Q: The target is a nuclear transport factor 2 family protein from Bacteroidota: MKKMAVVAFMLCCLCSFAQKDVKGDLKTVSNIMSAQSLAWNNGDLRGFMSFYWNSDSLKFIGSKGITYGWQKTLDNYIKGYPDKAAMGILKFTILSSEQLSKTSIYIIGKWELDKEKPVGGHFTLLWKKIDNKWVIIADHTS

The starting nanobody, numbered sequentially, is: DVQLVESGGGLVQPGGSLRLSCAASESTFSKNTMAWYRQGPGEQRELVAVIFSSGSTYYADSVKGRFTISRDNAKNMVYLLMSNLRPEDTAVYYCNRIDYTPWGQGTQVTVSS

The two are predicted to dock like this:
């Protein structure tokens, strides 16, 4: 009984560790997106951008076409949102989240900015696990 | 891989206080956006508090006004001060950089009369 209970606990712990990694990834990405909205709502565009892939290969697709690179994407956000009134209060709604592989997650969502003239739209995000960190490598926002 | 060590948990009566500590083996790790999570028996790990590199903080509604996240960048430490503890705060508490996937062992907090 006690020896079998110890073995059962050891096996359960090993299973728990394996399941924790796989099942936790979608929650990790959801938590990051919550943190992104909090950064935005405190006027912190660099904090918002910190979860994007810091690479010249980052792809951001908006109404004016595609932007390549982390720095240019940040520069465009700074230009488009020069103060807190322009930024408004951001809310994300995740409509679909799908883990495509151990290292890839696909998110479909809706964004809203609460401000004098409210605006909103939809987005897709491709997330990748790079160096044990989940980052956005492609963002298509309409 | 970065090693995360949570400490400061224990047994405490309802209404009591505890301060949890979090250390990372890499000296700049805890200067990023850091979070505390908790996982109760049979539950999923849930976000409790966040501290951004800017210093801004966020708290889950269930702990707002009772918990305070802070950090000491000189010591590479992140803290969670828990006040007015309730039985429902009983959980294993974990710290992590919000975008990092590996987890530490956590620290057990038990609130019981």
């Amino acid at each position: 009984m006690k020896k079998m209970a110890v073995v059962a606990f050891m096996l359960c712990c090993l299973c728990s560790f394996a399941q924790k990694d796989v099942k936790g990834d979608l929650k990790t990405v959801s938590n990051i997106m919550s943190a992104q909205s909090l950064a935005w709502n405190n006027g912190d565009l660099r904090g918002f951008m910190s979860f994007y892939w810091n690479s010249d290969s980052l792809k951001f697709i908006g109404s004016k076409g595609i932007t390549y690179g982390w720095q240019k994407t940040l520069d465009n956000y700074i230009k488009g949102y020069p103060d807190k009134a322009a930024m408004g209060i951001l809310k994300f709604t995740i409509l679909s989240s799908e883990q495509l592989s151990k290292t890839s997650i696909y998110i479909i969502g809706k964004w809203e900015l609460d401000k004098e003239k409210p605006v909103g739209g939809h987005f897709t995000l491709l997330w990748k696990k790079i160096d044990n960190k989940w980052v956005i490598i492609a963002d298509h926002t309409s | 891989d970065v090693q995360l060590v949570e400490s400061g948990g224990g047994l405490v009566q309802p209404g009591g206080s505890l301060r949890l500590s979090c250390a990372a083996s890499e000296s700049t790790f805890s200067k990023n956006t850091m979070a505390w999570y908790r996982q109760g028996p049979g539950e999923q790990r849930e976000l409790v508090a966040v501290i951004f590199s800017s210093g801004s903080t966020y708290y889950a509604d269930s702990v707002k006004g009772r918990f305070t996240i802070s950090r000491d960048n000189a010591k590479n430490m992140v803290y969670l001060l828990m006040s007015n503890l309730r039985p429902e705060d009983t959980a294993v508490y974990y710290c992590n950089r919000i975008d990092y996937t590996p987890w530490g062992q956590g620290t057990q907090v038990t609130v019981s009369s």

A: Every structure and binding effect here is computed, and however plausible, none is measured.

Q: What does Y58→H in CDR2 do?

A: It is predicted to improve binding and becomes the baseline. Tyrosine touches only target L38, while histidine also meets A39 and hydrogen-bonds to N42 and D44. Its compact, polar ring may suit this helix end.

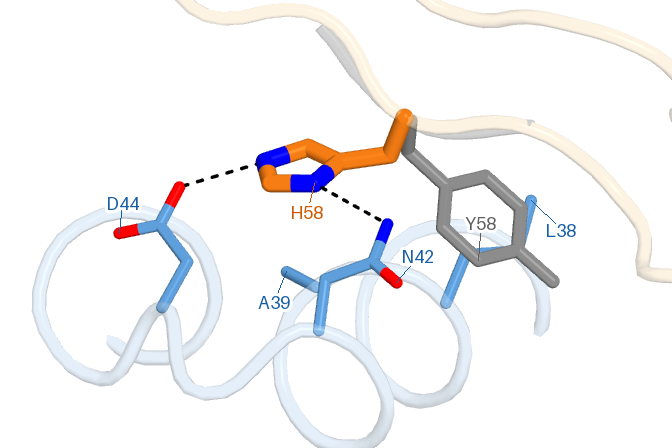
Y58→H is shown with the old side chain gray, the new one orange, and target L38, A39, N42 and D44 blue. These views use one predicted model apiece and draw its polar contacts as dashes; the text counts only contacts that most of the models share.

Q: What about F52→L/S56→Y/Y100→F, spanning CDR2 and CDR3?

A: This candidate ranks far higher and is carried forward. The pose shifts, and position 52 moves from target G47 and F51 to L38 and A39, good nonpolar partners for leucine. Y56 trades serine's hydrogen bond with target D44 for contact with N42, while binder S54 takes up D44. F100 meets target N132, where tyrosine had no steady partner. No single mutation can take the credit.

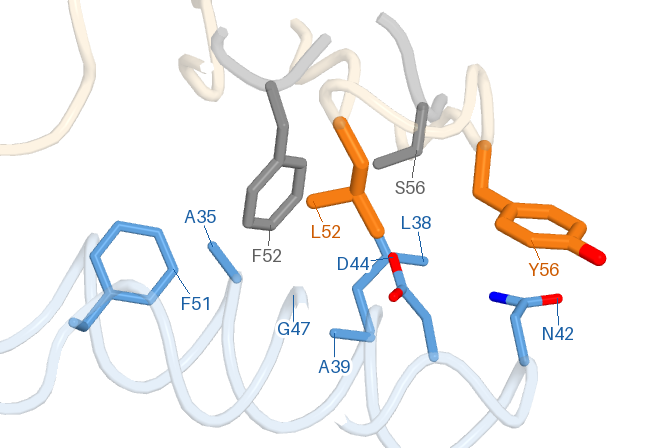
F52→L/S56→Y appears with target L38, A39, N42, D44 and F51.

Q: And reversing the first mutation, H58→Y?

A: That is a large predicted loss, so histidine stays. Both rings touch target L38, but binder T101 loses target K129 and its backbone bond to N132. The effect may travel to CDR3 through how the binder sits.

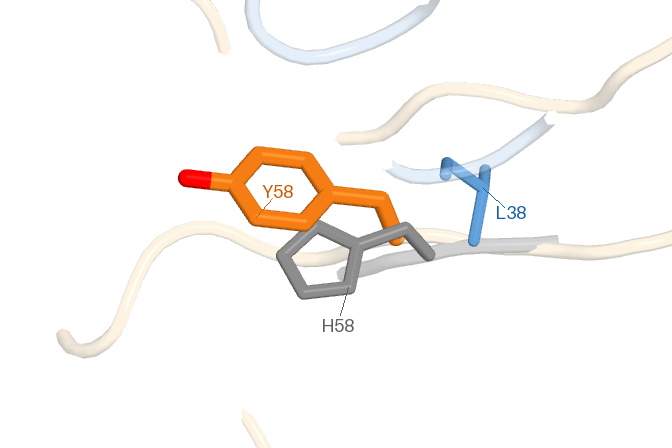
H58→Y is drawn beside target L38.

Q: How does T33→I in CDR1 fare?

A: It ranks far lower. Threonine rests against target F51, and with isoleucine the binder cannot be placed reliably. The site may have little room for a larger side chain.

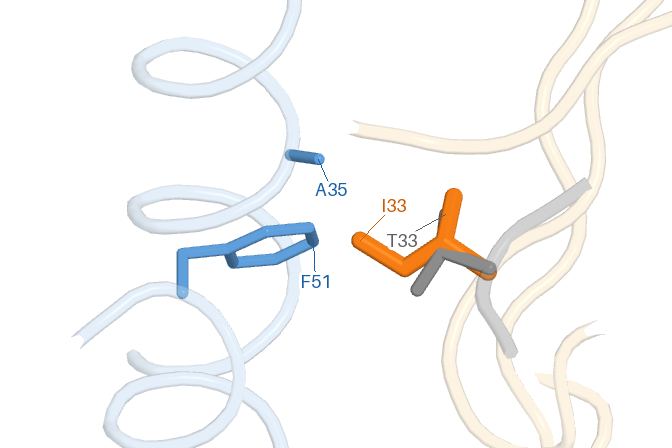
T33→I is overlaid on the earlier pose near target A35 and F51.

Q: What of V50→I/I98→Q/T101→W, in CDR2 and CDR3?

A: Together they are expected to reduce affinity. In an altered pose, position 50 goes from grazing target L38 to touching F51, and position 98 leaves target N31 for S50 and a backbone bond with K133, keeping F51. W101 meets target D131 and K133, giving up threonine's contacts with K129 and W134 and its backbone bond to N132. That lost bond may matter, but the effects cannot be separated.

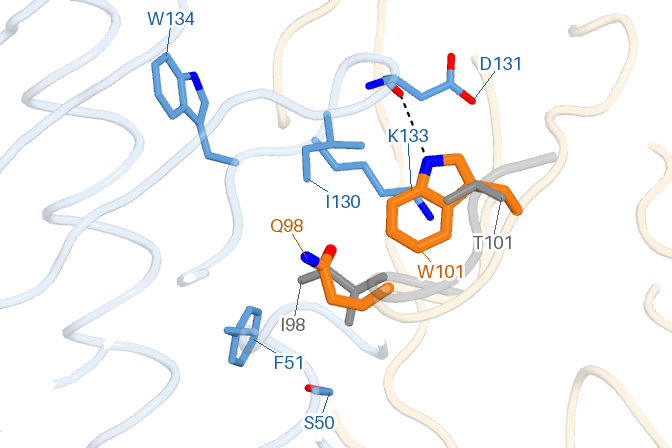
I98→Q/T101→W appears with target S50, F51, D131, K133 and W134.

Q: And S54→R/I98→W/F100→Y, in the same loops?

A: This is a much poorer predicted binder, with no dependable pose. In the baseline, these positions hydrogen-bond to target D44, lie against N31 and F51, and touch N132, respectively. Bulky arginine or tryptophan might crowd the interface, though no mutation is isolated.

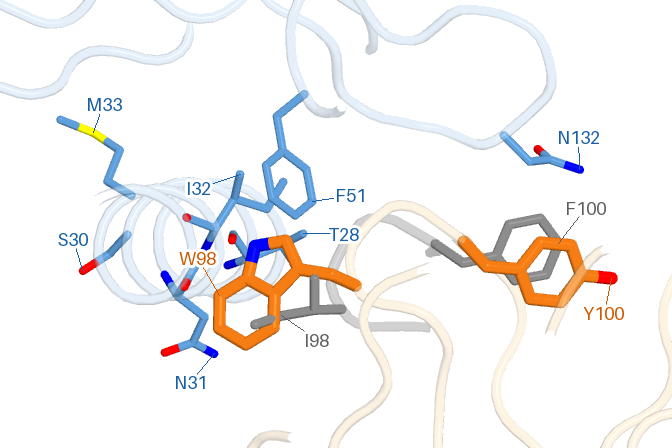
I98→W/F100→Y is overlaid on the earlier pose near target N31, I32, F51 and N132.

Q: What does S54→T do alone?

A: It ranks lower. Serine's hydrogen bond to target D44 dwindles to a glancing contact, and binder Y56 replaces H58 against target L38. Threonine's extra methyl may hinder the hydroxyl's approach.

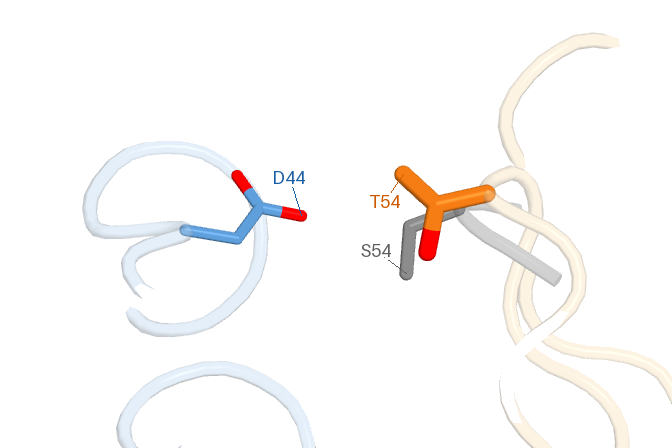
S54→T is shown beside target D44.

Q: How about T33→I/S54→W/Y56→L, across CDR1 and CDR2?

A: The predicted loss is large. The original residues engage target F51, D44 and N42, respectively, whereas this candidate has no reliable placement. T33→I is very damaging alone and could be enough to explain it.

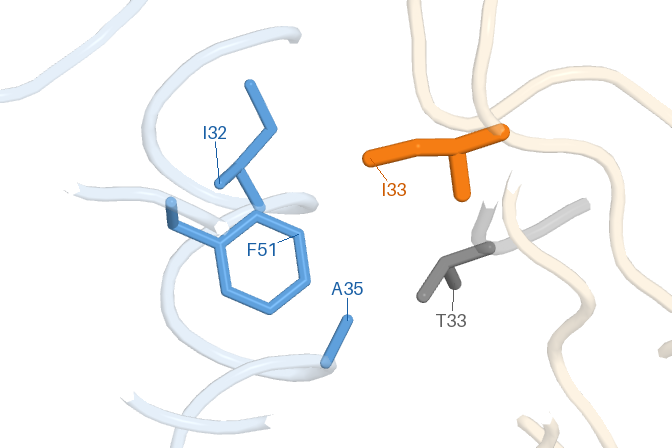
T33→I appears with target I32, A35 and F51.

Q: What happens with L52→V in CDR2?

A: It is predicted to impair binding severely. Leucine covers target L38 and A39, and valine leaves the pose uncertain. Though also nonpolar, it may be too short to reach that helix.

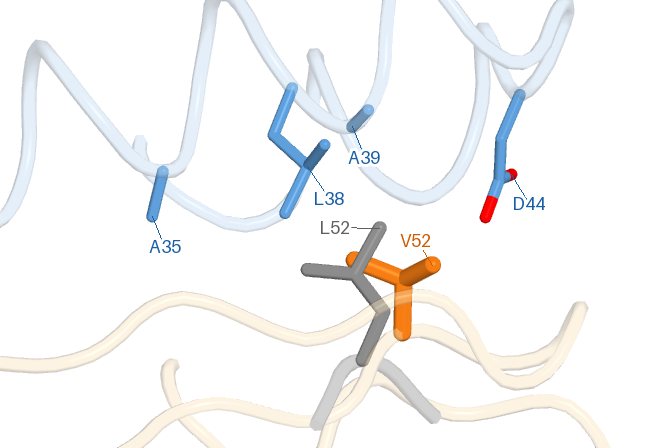
L52→V is drawn with target A35, L38, A39 and D44.

Q: And I98→F/T101→V/P102→Q, all in CDR3?

A: The candidate ranks far lower. In the baseline, I98 meets target N31 and F51, T101 meets target K129, N132 and W134, and P102 touches target N132. No trustworthy pose remains. Added bulk, a missing hydroxyl or the loss of proline's rigidity could each contribute.

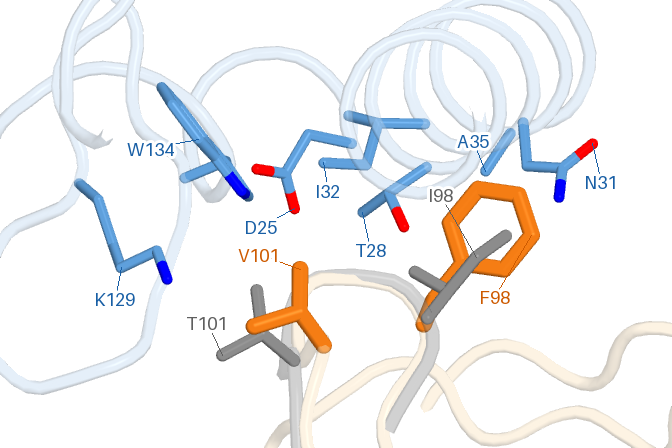
I98→F/T101→V is overlaid on the earlier pose near target N31, I32, K129 and W134.

Q: What about F100→T in that loop?

A: Affinity is expected to fall sharply. Contact moves from target N132 to K133. Neighbouring binder T101 swaps packing against target K129 for a hydrogen bond and loses its backbone bond to N132. The aromatic ring may help hold the loop in place.

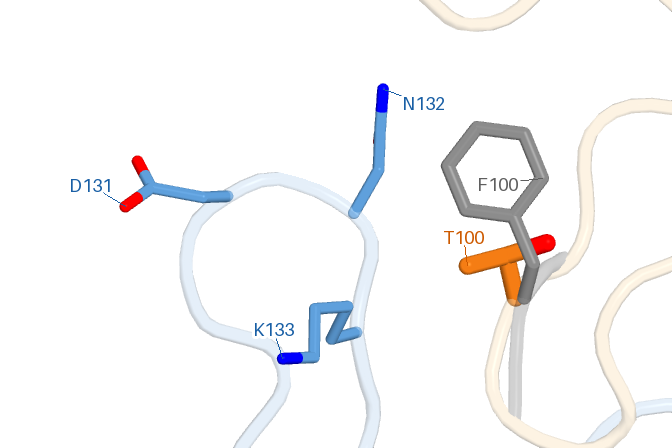
F100→T is shown with target D131, N132 and K133.

Q: How does Y56→W in CDR2 compare?

A: It makes a far poorer predicted binder. Either ring lies against target N42, but binder R97 and T101 lose their packing with target K133 and K129. The larger ring perhaps tilts the binder.

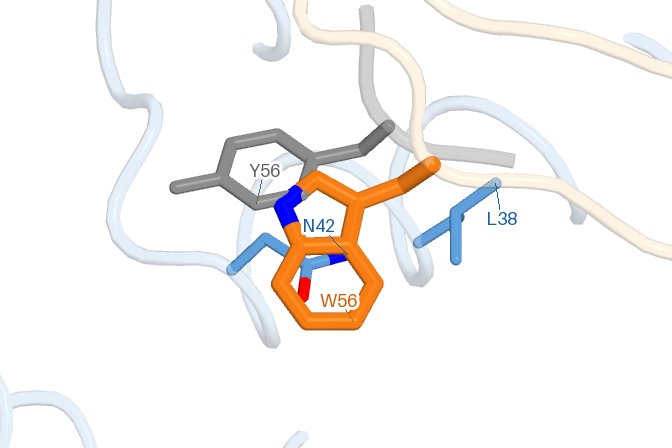
Y56→W appears beside target L38 and N42.

Q: What does F100→Y do by itself?

A: It brings a predicted gain, so the baseline regains its original CDR3 tyrosine. Both rings touch target N132, and the contacts do not explain the hydroxyl's benefit. This suggests that the earlier gain involving Y100→F came from its companion mutations.

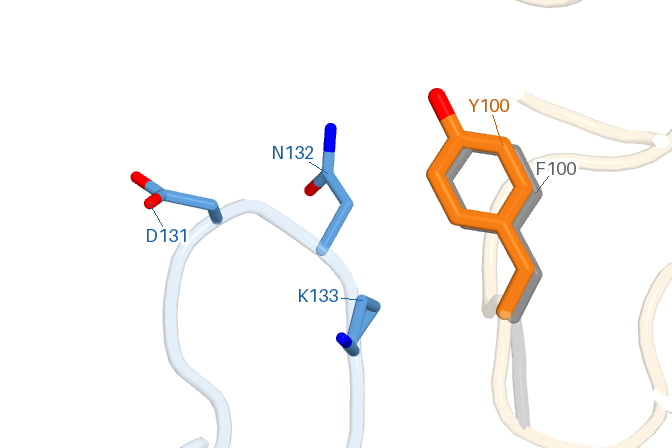
F100→Y is drawn with target D131, N132 and K133.

Q: And T33→R in CDR1?

A: A large predicted loss follows. Threonine's contact with target F51 gives way to an unresolved pose. Charged arginine and nonpolar isoleucine fare alike, which points to size as a possible problem.

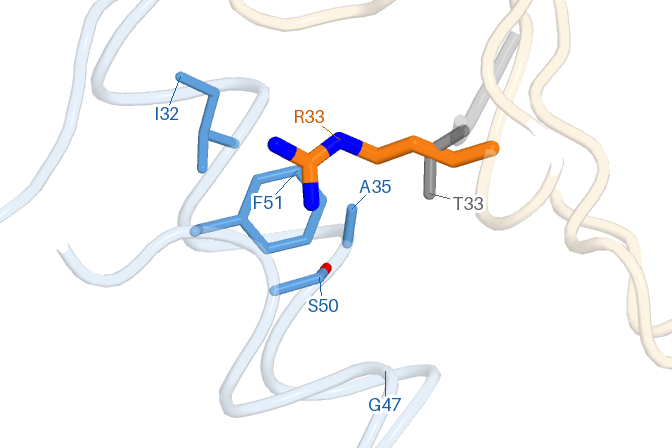
T33→R is overlaid on the earlier pose near target A35, G47, S50 and F51.

Q: What of Y100→H in CDR3?

A: It ranks far below the baseline. Tyrosine rests on target N132, which histidine only brushes. A five-membered ring may cover too little of this target loop.

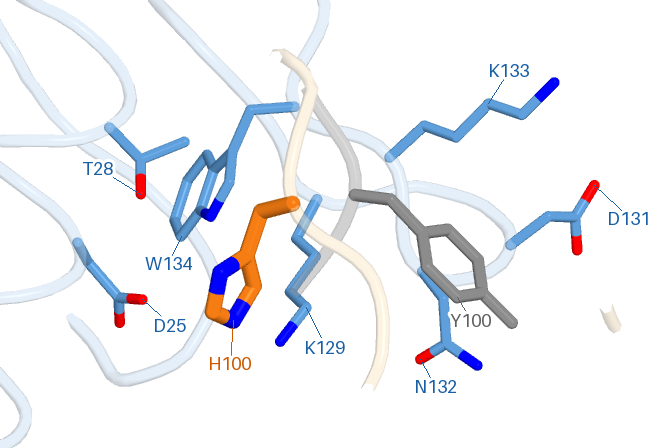
Y100→H appears with target D131, N132, K133 and W134.

Q: How does R97→A in CDR3 fare?

A: It is expected to enhance affinity and joins the baseline. Arginine presses against target K133, putting two positive charges close together. Alanine makes no lasting contact, so the benefit probably comes from relieving repulsion.

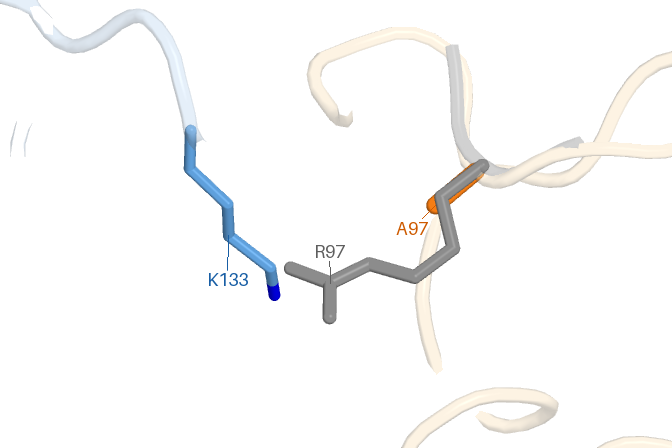
R97→A is shown beside target K133.

Q: What about nearby D99→E?

A: That is predicted to impair binding. Both residues touch target I32, F51 and K133 and form a backbone hydrogen bond with W134. The charge is also unchanged, leaving the cost of the longer side chain unexplained.

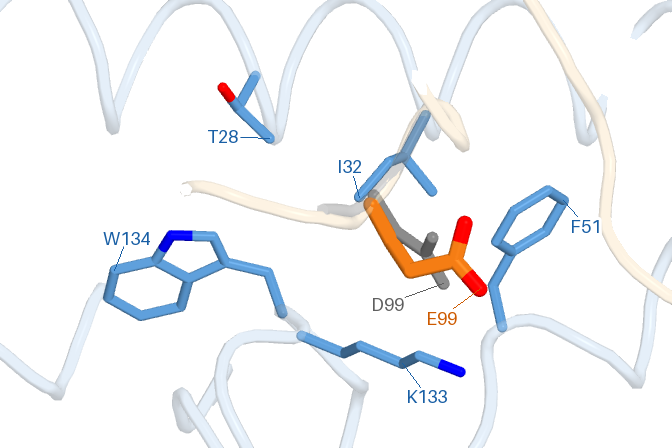
D99→E is drawn with target I32, F51, K133 and W134.

Q: And Y100→R?

A: It ranks much lower. Tyrosine now lies against target N132 and K133, while arginine yields no credible pose. Losing the ring and bringing a positive charge near that lysine may both hurt.

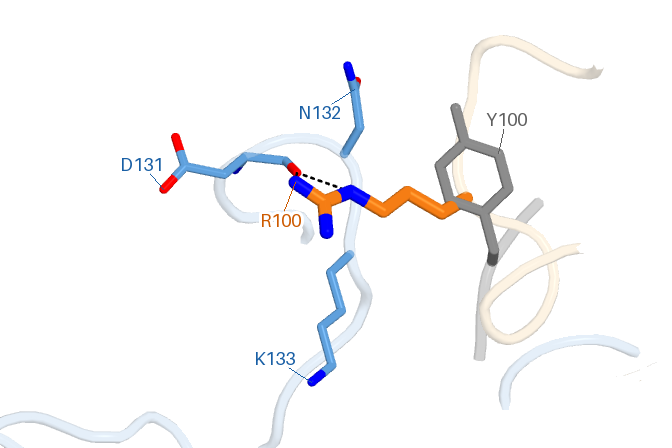
Y100→R appears with target D131, N132 and K133.

Q: Which design is best overall?

A: The one carrying F52→L/S56→Y/Y58→H/R97→A ranks far above the start and has a confidently predicted interface: DVQLVESGGGLVQPGGSLRLSCAASESTFSKNTMAWYRQGPGEQRELVAVILSSGYTHYADSVKGRFTISRDNAKNMVYLLMSNLRPEDTAVYYCNAIDYTPWGQGTQVTVSS

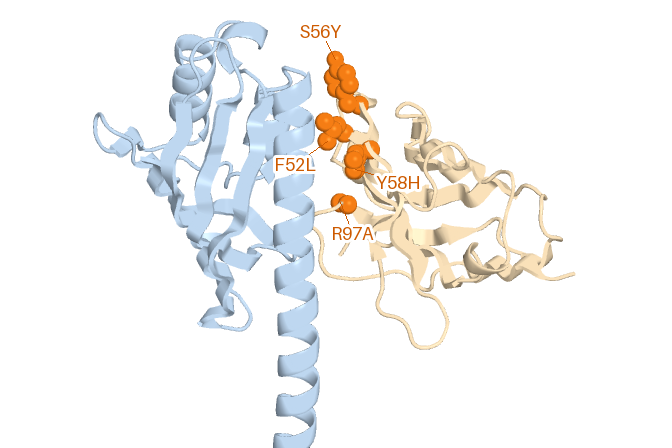
The final complex shows the target pale blue, the binder pale orange, and side chains that differ from the start as orange spheres.

Q: What does this target want from a binder?

A: In CDR2, the predictions favor leucine at 52 against target L38 and A39, serine at 54 bonding to target D44, tyrosine at 56 on target N42, and histidine at 58 beside target L38. The benefits of L52 and Y56 appear only in combination, though replacing either alone is costly.

Around target F51, they favor the binder's small T33, aliphatic I98 and short, acidic D99. Binder D99 and T101 anchor CDR3 through backbone bonds to target W134 and N132, and position 100 does best with a six-membered aromatic ring, preferably tyrosine.

They argue against positive charge near target K133, larger side chains at binder positions 33, 54, 56 and 99, a shorter one at 52, and changes that pull binder T101 away from target K129 and N132.